# Reading the interface of a minibinder and a Sphingomonas thermonuclease family protein

A phenylalanine presents its aromatic ring from a helix of the target, a thermonuclease family protein from Sphingomonas. An 80-residue minibinder lays its third and fourth helices across this ring and the neighbouring surface.

Target sequence: MLLGTVLHARCPAGEPIYGCRAVDGDTLRCGQERVRLLGIDAPEMPGHCRRGRRCVQGDPFISKARLEASLDRQMSIVRVGQDRYGRTLATVVGRHGDLSCWQLVGGVATYRPSWDNGSRVARVCKNLR

Starting binder: MSKVEMVREFGRKHGLNRRDVERNVRRIRREARRTGASPTRVKFSDKTAHLLAMSLLRAMRRAGSDDYDALFALLRRLFA

Here is the predicted structure of the unmutated complex.
Amino acid sequence: MLLGTVLHARCPAGEPIYGCRAVDGDTLRCGQERVRLLGIDAPEMPGHCRRGRRCVQGDPFISKARLEASLDRQMSIVRVGQDRYGRTLATVVGRHGDLSCWQLVGGVATYRPSWDNGSRVARVCKNLR
Amino acid sequence: MSKVEMVREFGRKHGLNRRDVERNVRRIRREARRTGASPTRVKFSDKTAHLLAMSLLRAMRRAGSDDYDALFALLRRLFA
Repeated sequence: MLLGTVLHARCPAGEPIYGCRAVDGDTLRCGQERVRLLGIDAPEMPGHCRRGRRCVQGDPFISKARLEASLDRQMSIVRVGQDRYGRTLATVVGRHGDLSCWQLVGGVATYRPSWDNGSRVARVCKNLR
Repeated sequence: MSKVEMVREFGRKHGLNRRDVERNVRRIRREARRTGASPTRVKFSDKTAHLLAMSLLRAMRRAGSDDYDALFALLRRLFA
């Protein structure tokens, strides 16, 4: 029974993660693990413009640089699944807080509520409008 | 204002190391020469745009500046 009496469920505590680099504006590589940030869609890197998306020169590199600016040697990750490409679906907290929120506040990614796994980003990112 | 002047002014305002600033100025001038454009209108290849974005970010980190909104505004003007 989940109605407040069975599971006063606690979100899993974040785990440490190290050695992350930005691949683009919504994806990290951390050693062998590729991490796809929840709830956001960043501009595609060159050669990956699909479905009417515009490949505006510079936009993907600005988005990537902003993500890179938020990284620390050690960050906190909450893993919630994998996609069909084997990327870990997750939230990550870095130098400036939640990385998905950081990208949204900076205007370099678009919020996708259906990709937020139960509003995990929306709960910590009040300026999603 | 030319894109060279934009980068130099940004470097002065944010205390960037002069060597870092001039490296990026040389990238802009090289691209202008390669494409025959003025430094005001030059467009960058994907490789050069990527290098400019990441190099200016690293220059800001070395200078201890955290005004990332100003950096990203500059980058949008450079890539316009």

At the start, binder Asp46, Ala49, His50 and Ala53 surround that ring, target Phe61. Binder Phe72, Leu75, Arg76 and Phe79 gather around target Ile62, while binder Met54, Leu57 and Tyr68 cover target Ala65, Glu68, Ala69 and Trp102.

All structures and binding effects here are computed, not measured. Each variant mutates the current lead, the best binder so far.

## Variant 1

Is glutamine in place of Arg61 likely to harm binding?

Prediction: No, it is likely beneficial. Binder Arg61, on helix 3, hydrogen-bonds to the backbone of target Glu68 and Ala69, but brings its positive charge near target Arg95. Neutral glutamine only grazes Ala69, so relief from repulsion may outweigh the lost bonds. Gln61 is carried forward.

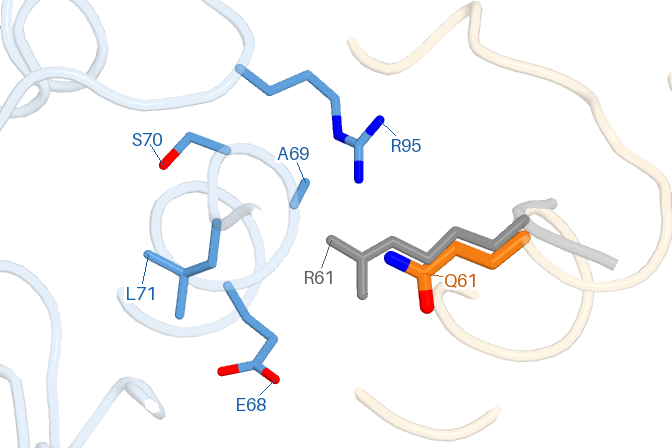
Glutamine (orange) in place of Arg61 (gray), with target residues including Glu68, Ala69 and Arg95 in blue. These views use one predicted model apiece and draw its polar contacts as dashes; a bond that most other predictions lack is treated as absent in the text.

## Variant 2

Relative to the current lead, would glutamate in place of Arg58, with serine in place of Gln61, raise or lower binding?

Prediction: Lower it sharply, most likely. Binder Arg58, on helix 3, forms a salt bridge with target Glu68, despite lying near target Arg21. Neither new residue keeps a lasting contact. Losing the bridge and adding an acid near Glu68 may be costly, though serine could share the blame.

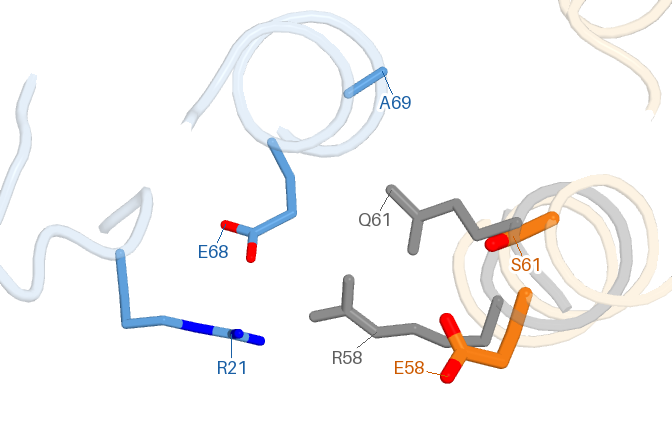
Glutamate in place of Arg58 and serine in place of Gln61, with target Arg21, Glu68 and Ala69.

## Variant 3

Is it true, as a colleague thinks, that isoleucine in place of Arg58, with tryptophan in place of Tyr68, gives poorer binding?

Prediction: Yes, much poorer binding is expected. Isoleucine cannot keep the salt bridge to target Glu68. On helix 4, tryptophan rests against target Ala69 and Trp102 as tyrosine does, while binder Ala53 loses touch with target Phe61. The mutations' separate effects are unknown.

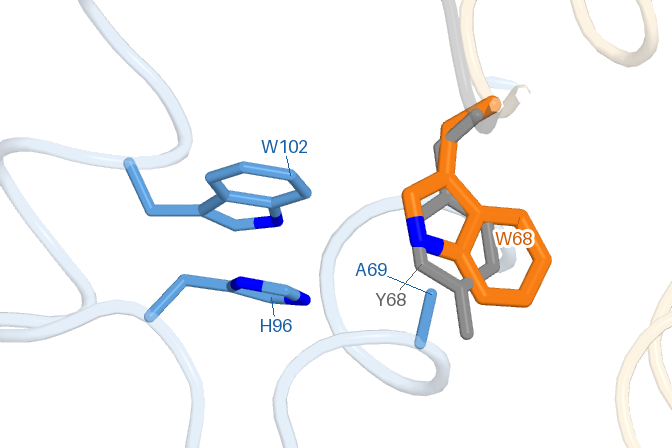
Tryptophan in place of Tyr68, with target Ala69, His96 and Trp102.

## Variant 4

Could lysine in place of Ala49 weaken the interaction?

Prediction: Unlikely; it should strengthen it. Lysine preserves this helix 3 position's contact with target Phe61 and adds a salt bridge to Asp59 in a target loop. Its long hydrocarbon stem and charged tip seem to suit a ring beside an acid.

Elsewhere, binder Tyr68 gains contact with target His96. Binder His50 loses its hydrogen bond to target Lys64, and binder Ala53 and Leu57 leave target Phe61 and Ala65, respectively. Lys49 joins Gln61 in the current lead.

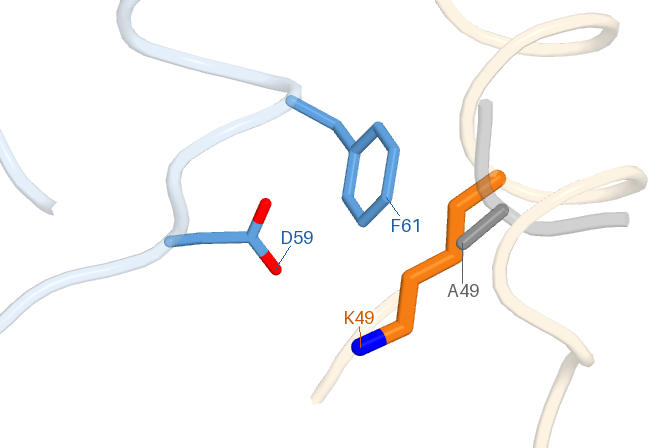
Lysine in place of Ala49, with target Asp59 and Phe61.

## Variant 5

Are methionine in place of Asp46 and glutamate in place of Tyr68 likely to be harmful together?

Prediction: Yes, likely very harmful. On helix 3, methionine touches target Pro46 and Phe61 just as aspartate does. The new glutamate keeps target Ala69, forms a salt bridge with target Arg95 and hydrogen-bonds to target His96, but gives up target Trp102. Polar bonds may be a poor exchange for aromatic packing, although methionine may also contribute.

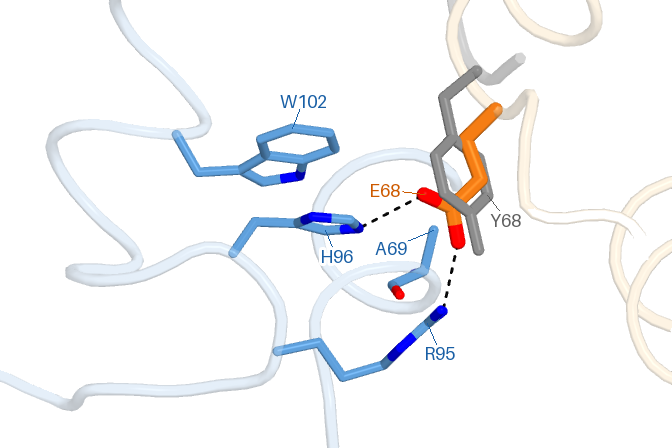
Glutamate in place of Tyr68, with target Ala69, Arg95, His96 and Trp102.

## Variant 6

Would isoleucine in place of Lys49, with leucine in place of Phe79, raise or lower binding relative to the current lead?

Prediction: Lower it greatly, most likely. In the current lead, Lys49 engages target Asp59 and Phe61, and Phe79, at the end of helix 4, meets target Ile62. The variant cannot be placed reliably on the target, so its contacts offer no explanation.

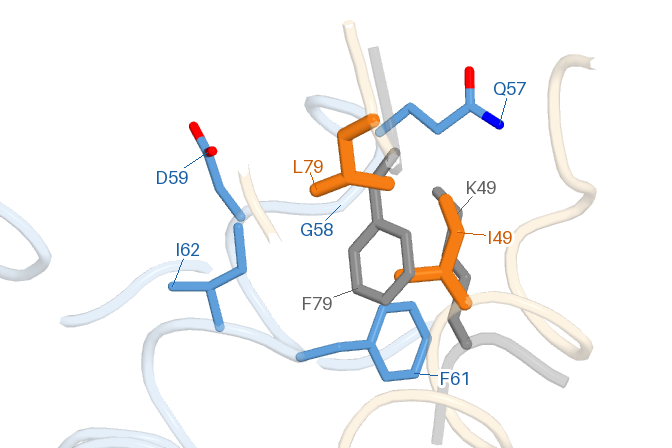
Isoleucine in place of Lys49 and leucine in place of Phe79, with target Asp59, Phe61 and Ile62.

## Variant 7

A colleague expects poorer binding from isoleucine in place of Lys49 alone. Is that so?

Prediction: Yes, modelled binding is weaker. Isoleucine lies against target Gln57, Gly58 and Phe61, but the salt bridge to target Asp59 is gone. New hydrogen bonds to Gln57, from binder Asp46 and the backbone of binder Phe44, apparently do not compensate. The decline is smaller than in variant 6, suggesting that leucine adds to the damage there.

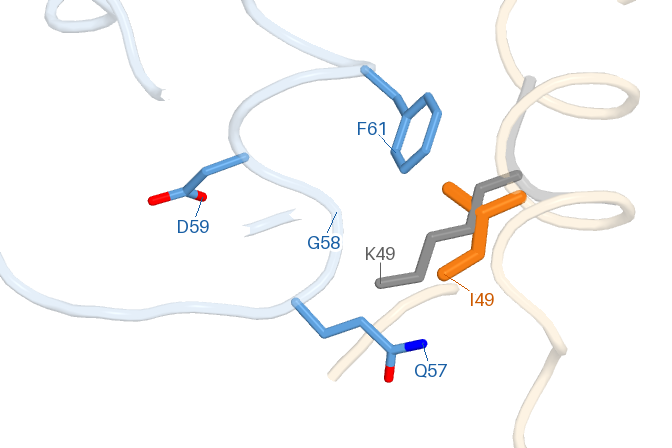
Isoleucine in place of Lys49, with target Gln57, Gly58, Asp59 and Phe61.

## Variant 8

Could asparagine in place of Phe79 weaken the interaction?

Prediction: Yes, it likely does. Asparagine trades nonpolar contact with target Ile62 for a hydrogen bond to target Asp59. It may compete with binder Lys49, whose salt bridge to that acid disappears. Binder Asp69 also loses its bridge to target Arg66, and binder Arg76 its hydrogen bond to the backbone of target Gly106.

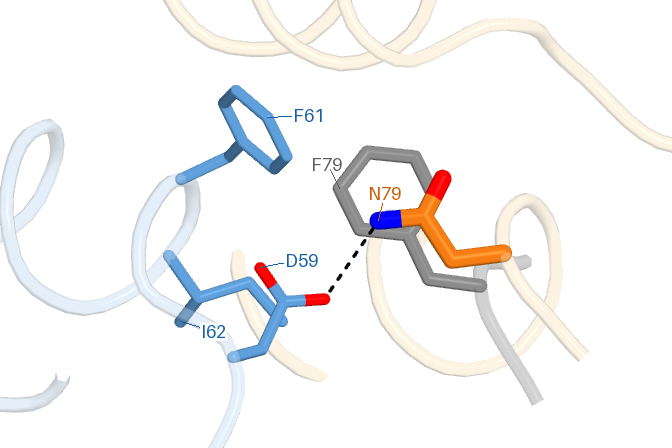
Asparagine in place of Phe79, with target Asp59, Phe61 and Ile62.

## Variant 9

Is tyrosine in place of Leu57 likely to harm binding?

Prediction: Yes, probably severely. Binder Leu57, on helix 3, fits against Glu68 and Ala69 of the target helix. With tyrosine, no dependable binding arrangement emerges. The longer, rigid ring may be too bulky where the helices meet, but that is only an inference.

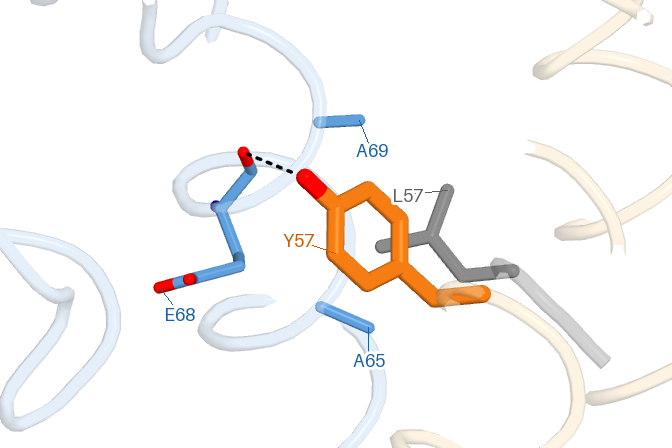
Tyrosine in place of Leu57, with target Ala65, Glu68 and Ala69.

## Variant 10

Compared with the current lead, would proline in place of Lys49, with isoleucine in place of Leu75, raise or lower binding?

Prediction: Lower it steeply, most likely. The variant's position on the target is uncertain. Proline cannot pair with target Asp59 and tends to disrupt helices, while isoleucine, branched near the backbone, may disturb the fit of helix 4 against target Ile62. Either or both could be responsible.

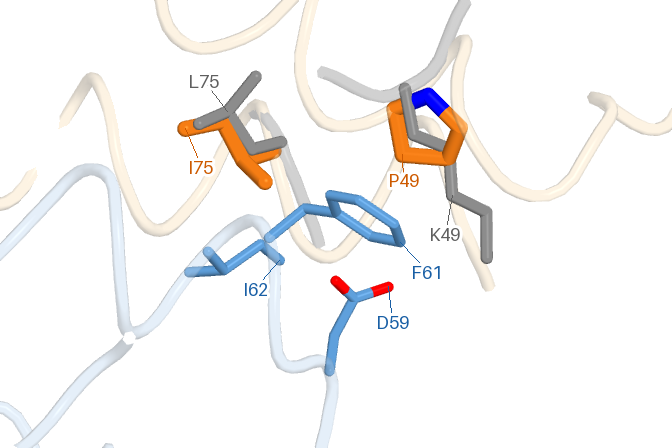
Proline in place of Lys49 and isoleucine in place of Leu75, laid onto the earlier design's pose, with target Asp59, Phe61 and Ile62.

## Variant 11

Does phenylalanine in place of Lys49 give poorer binding, as a colleague suspects?

Prediction: Yes, computed binding is far poorer. A ring could in principle stack with target Phe61, yet no trustworthy complex results. As with isoleucine, the charge that pairs with target Asp59 is missing, and extra bulk may deepen the loss.

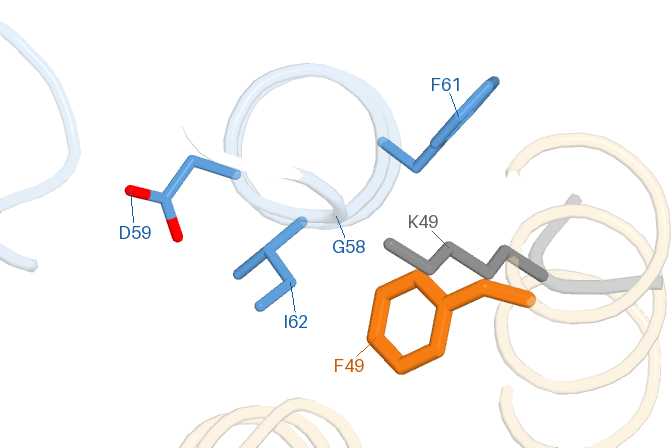
Phenylalanine in place of Lys49, with target Gly58, Asp59, Phe61 and Ile62.

## Variant 12

Could lysine in place of Phe79 weaken the interaction?

Prediction: Yes, it likely weakens it greatly. The modelled placement is too doubtful for new contacts to be read. Taken with asparagine's result, this suggests that target Ile62 is better covered by a nonpolar side chain, even with target Asp59 nearby.

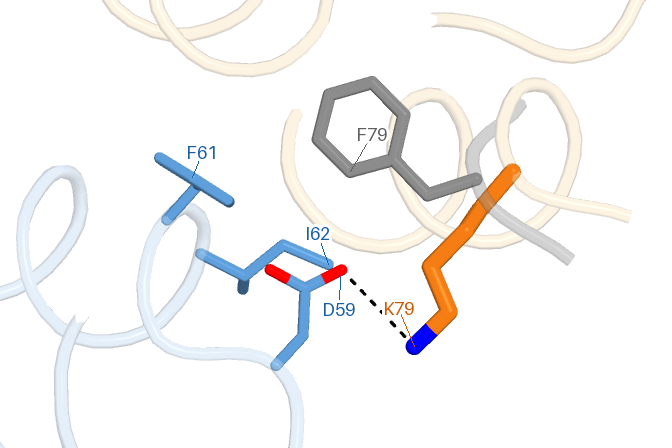
Lysine in place of Phe79, with target Asp59, Phe61 and Ile62.

## Variant 13

Is arginine in place of Asp46, with asparagine in place of Arg76, likely to be harmful?

Prediction: Yes, a large loss is likely. The new arginine still touches target Pro46 and Phe61. On helix 4, asparagine retains target Ile62 but lacks the hydrogen bond to the backbone of target Gly106. Its shorter reach may matter, as may the charge reversal at binder position 46.

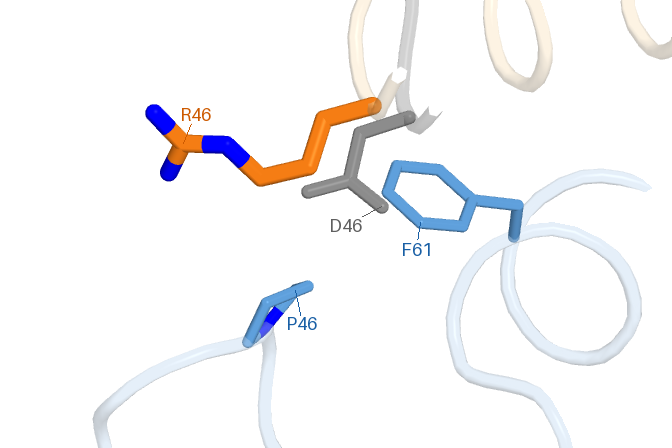
Arginine in place of Asp46, with target Pro46 and Phe61.

## Variant 14

Would tyrosine in place of His50, with methionine in place of Tyr68, be expected to raise or lower binding?

Prediction: Lower it far below the current lead, most likely. On helix 3, the new tyrosine keeps target Phe61 and adds target Lys64. Methionine holds target Trp102 but loses target Ala69 and His96, and the bridge from binder Asp69 to target Arg66 lapses. Reduced coverage at binder position 68 is a plausible cause, though not tested alone.

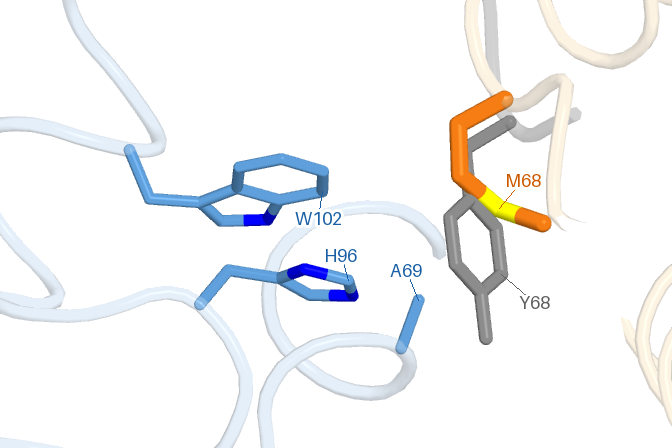
Methionine in place of Tyr68, with target Ala69, His96 and Trp102.

## Variant 15

A colleague thinks that phenylalanine in place of Met60, with alanine in place of Arg62, gives poorer binding. Is that true?

Prediction: No, stronger binding is expected. Neither helix 3 position contacts the target consistently, before or after. Binder Gln61 gains a hydrogen bond to the backbone of target Ala69, while binder Asp69 loses its bridge to target Arg66. The contacts do not clearly explain the gain, which may be indirect. Both mutations enter the current lead.

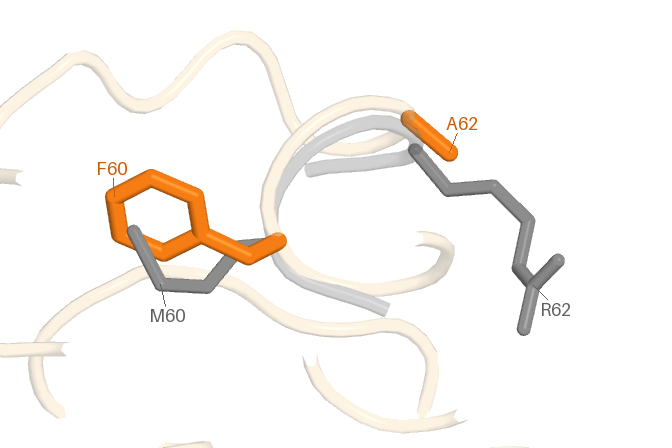
Phenylalanine in place of Met60 and alanine in place of Arg62, with no target residue near enough to draw.

## Variant 16

Could methionine in place of Phe79 weaken the interaction?

Prediction: Unlikely; it should stay similar. Methionine lies against target Ile62 as phenylalanine does. It is nonpolar, unlike asparagine and lysine, and its reach and flexibility may allow a fit that leucine apparently misses. The current lead keeps Phe79.

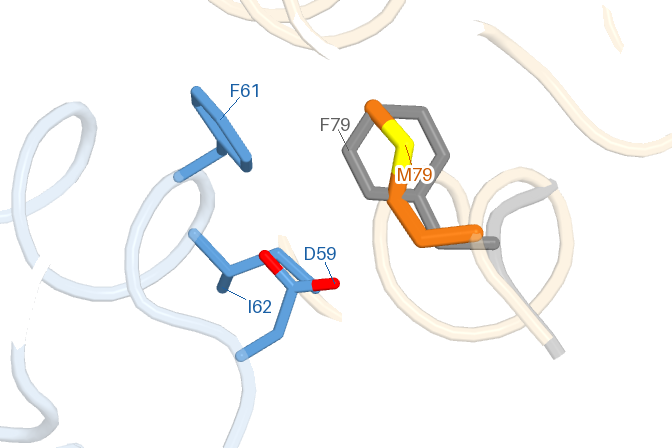
Methionine in place of Phe79, with target Asp59, Phe61 and Ile62.

## Variant 17

Is isoleucine in place of Met54 likely to harm binding?

Prediction: No, it is likely neutral. Binder Met54, on helix 3, spans target Lys64, Ala65 and Glu68, whereas isoleucine reaches only Glu68. The wider coverage seems to add little. The current lead keeps Met54.

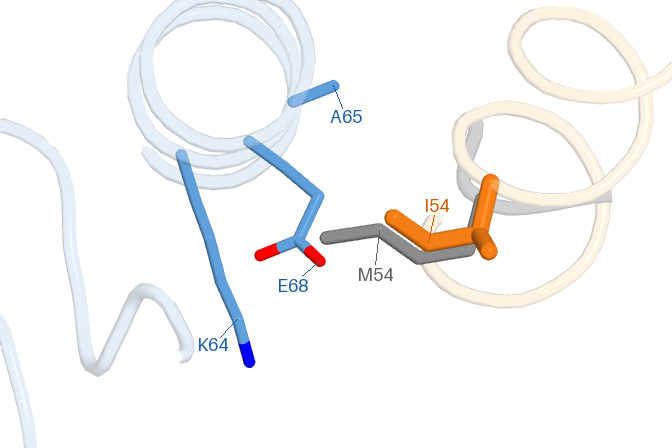
Isoleucine in place of Met54, with target Lys64, Ala65 and Glu68.

## The resulting design

Variant 15 is the best overall, carrying Lys49, Phe60, Gln61 and Ala62. It is predicted to bind far better than the starting design, with a confidently modelled interface.

Final binder: MSKVEMVREFGRKHGLNRRDVERNVRRIRREARRTGASPTRVKFSDKTKHLLAMSLLRAFQAAGSDDYDALFALLRRLFA

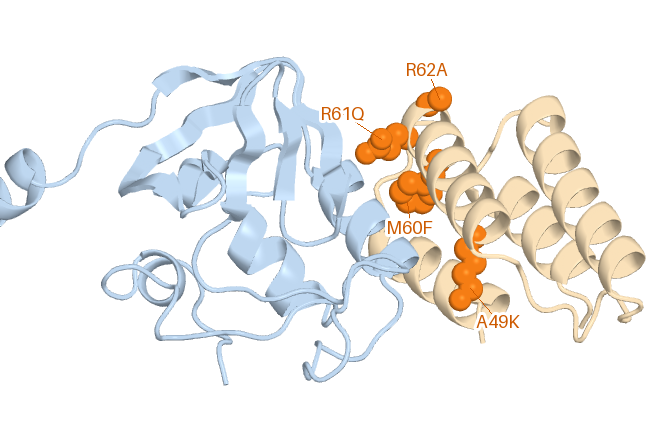
The whole final complex, with the target pale blue, the binder pale orange and side chains that differ from the start as orange spheres.

## What this target wants from a binder

The predictions favor largely nonpolar cover along the target helix from Phe61 to Ala69. At binder position 57 they prefer leucine to bulky tyrosine, at 54 they accept methionine or isoleucine, and at 79 they favor phenylalanine or methionine over asparagine, lysine and probably leucine. Binder Tyr68 spans target Ala69, His96 and Trp102 and seems worth keeping, though it is never replaced alone. Binder Asp46 and His50 border target Phe61, and binder Phe72 and Leu75 cover target Ile62; their individual importance is untested.

Around this patch, the predictions favor matching the local charge: lysine at binder position 49 beside target Asp59, and neutral glutamine at binder position 61 near target Arg95. With less certainty, they support keeping binder Arg58 and Arg76, along with the Phe60 and Ala62 pair. They disfavor hydrophobic replacements for binder Lys49, positive charge beside target Arg95, and trading nonpolar packing for a new polar bond.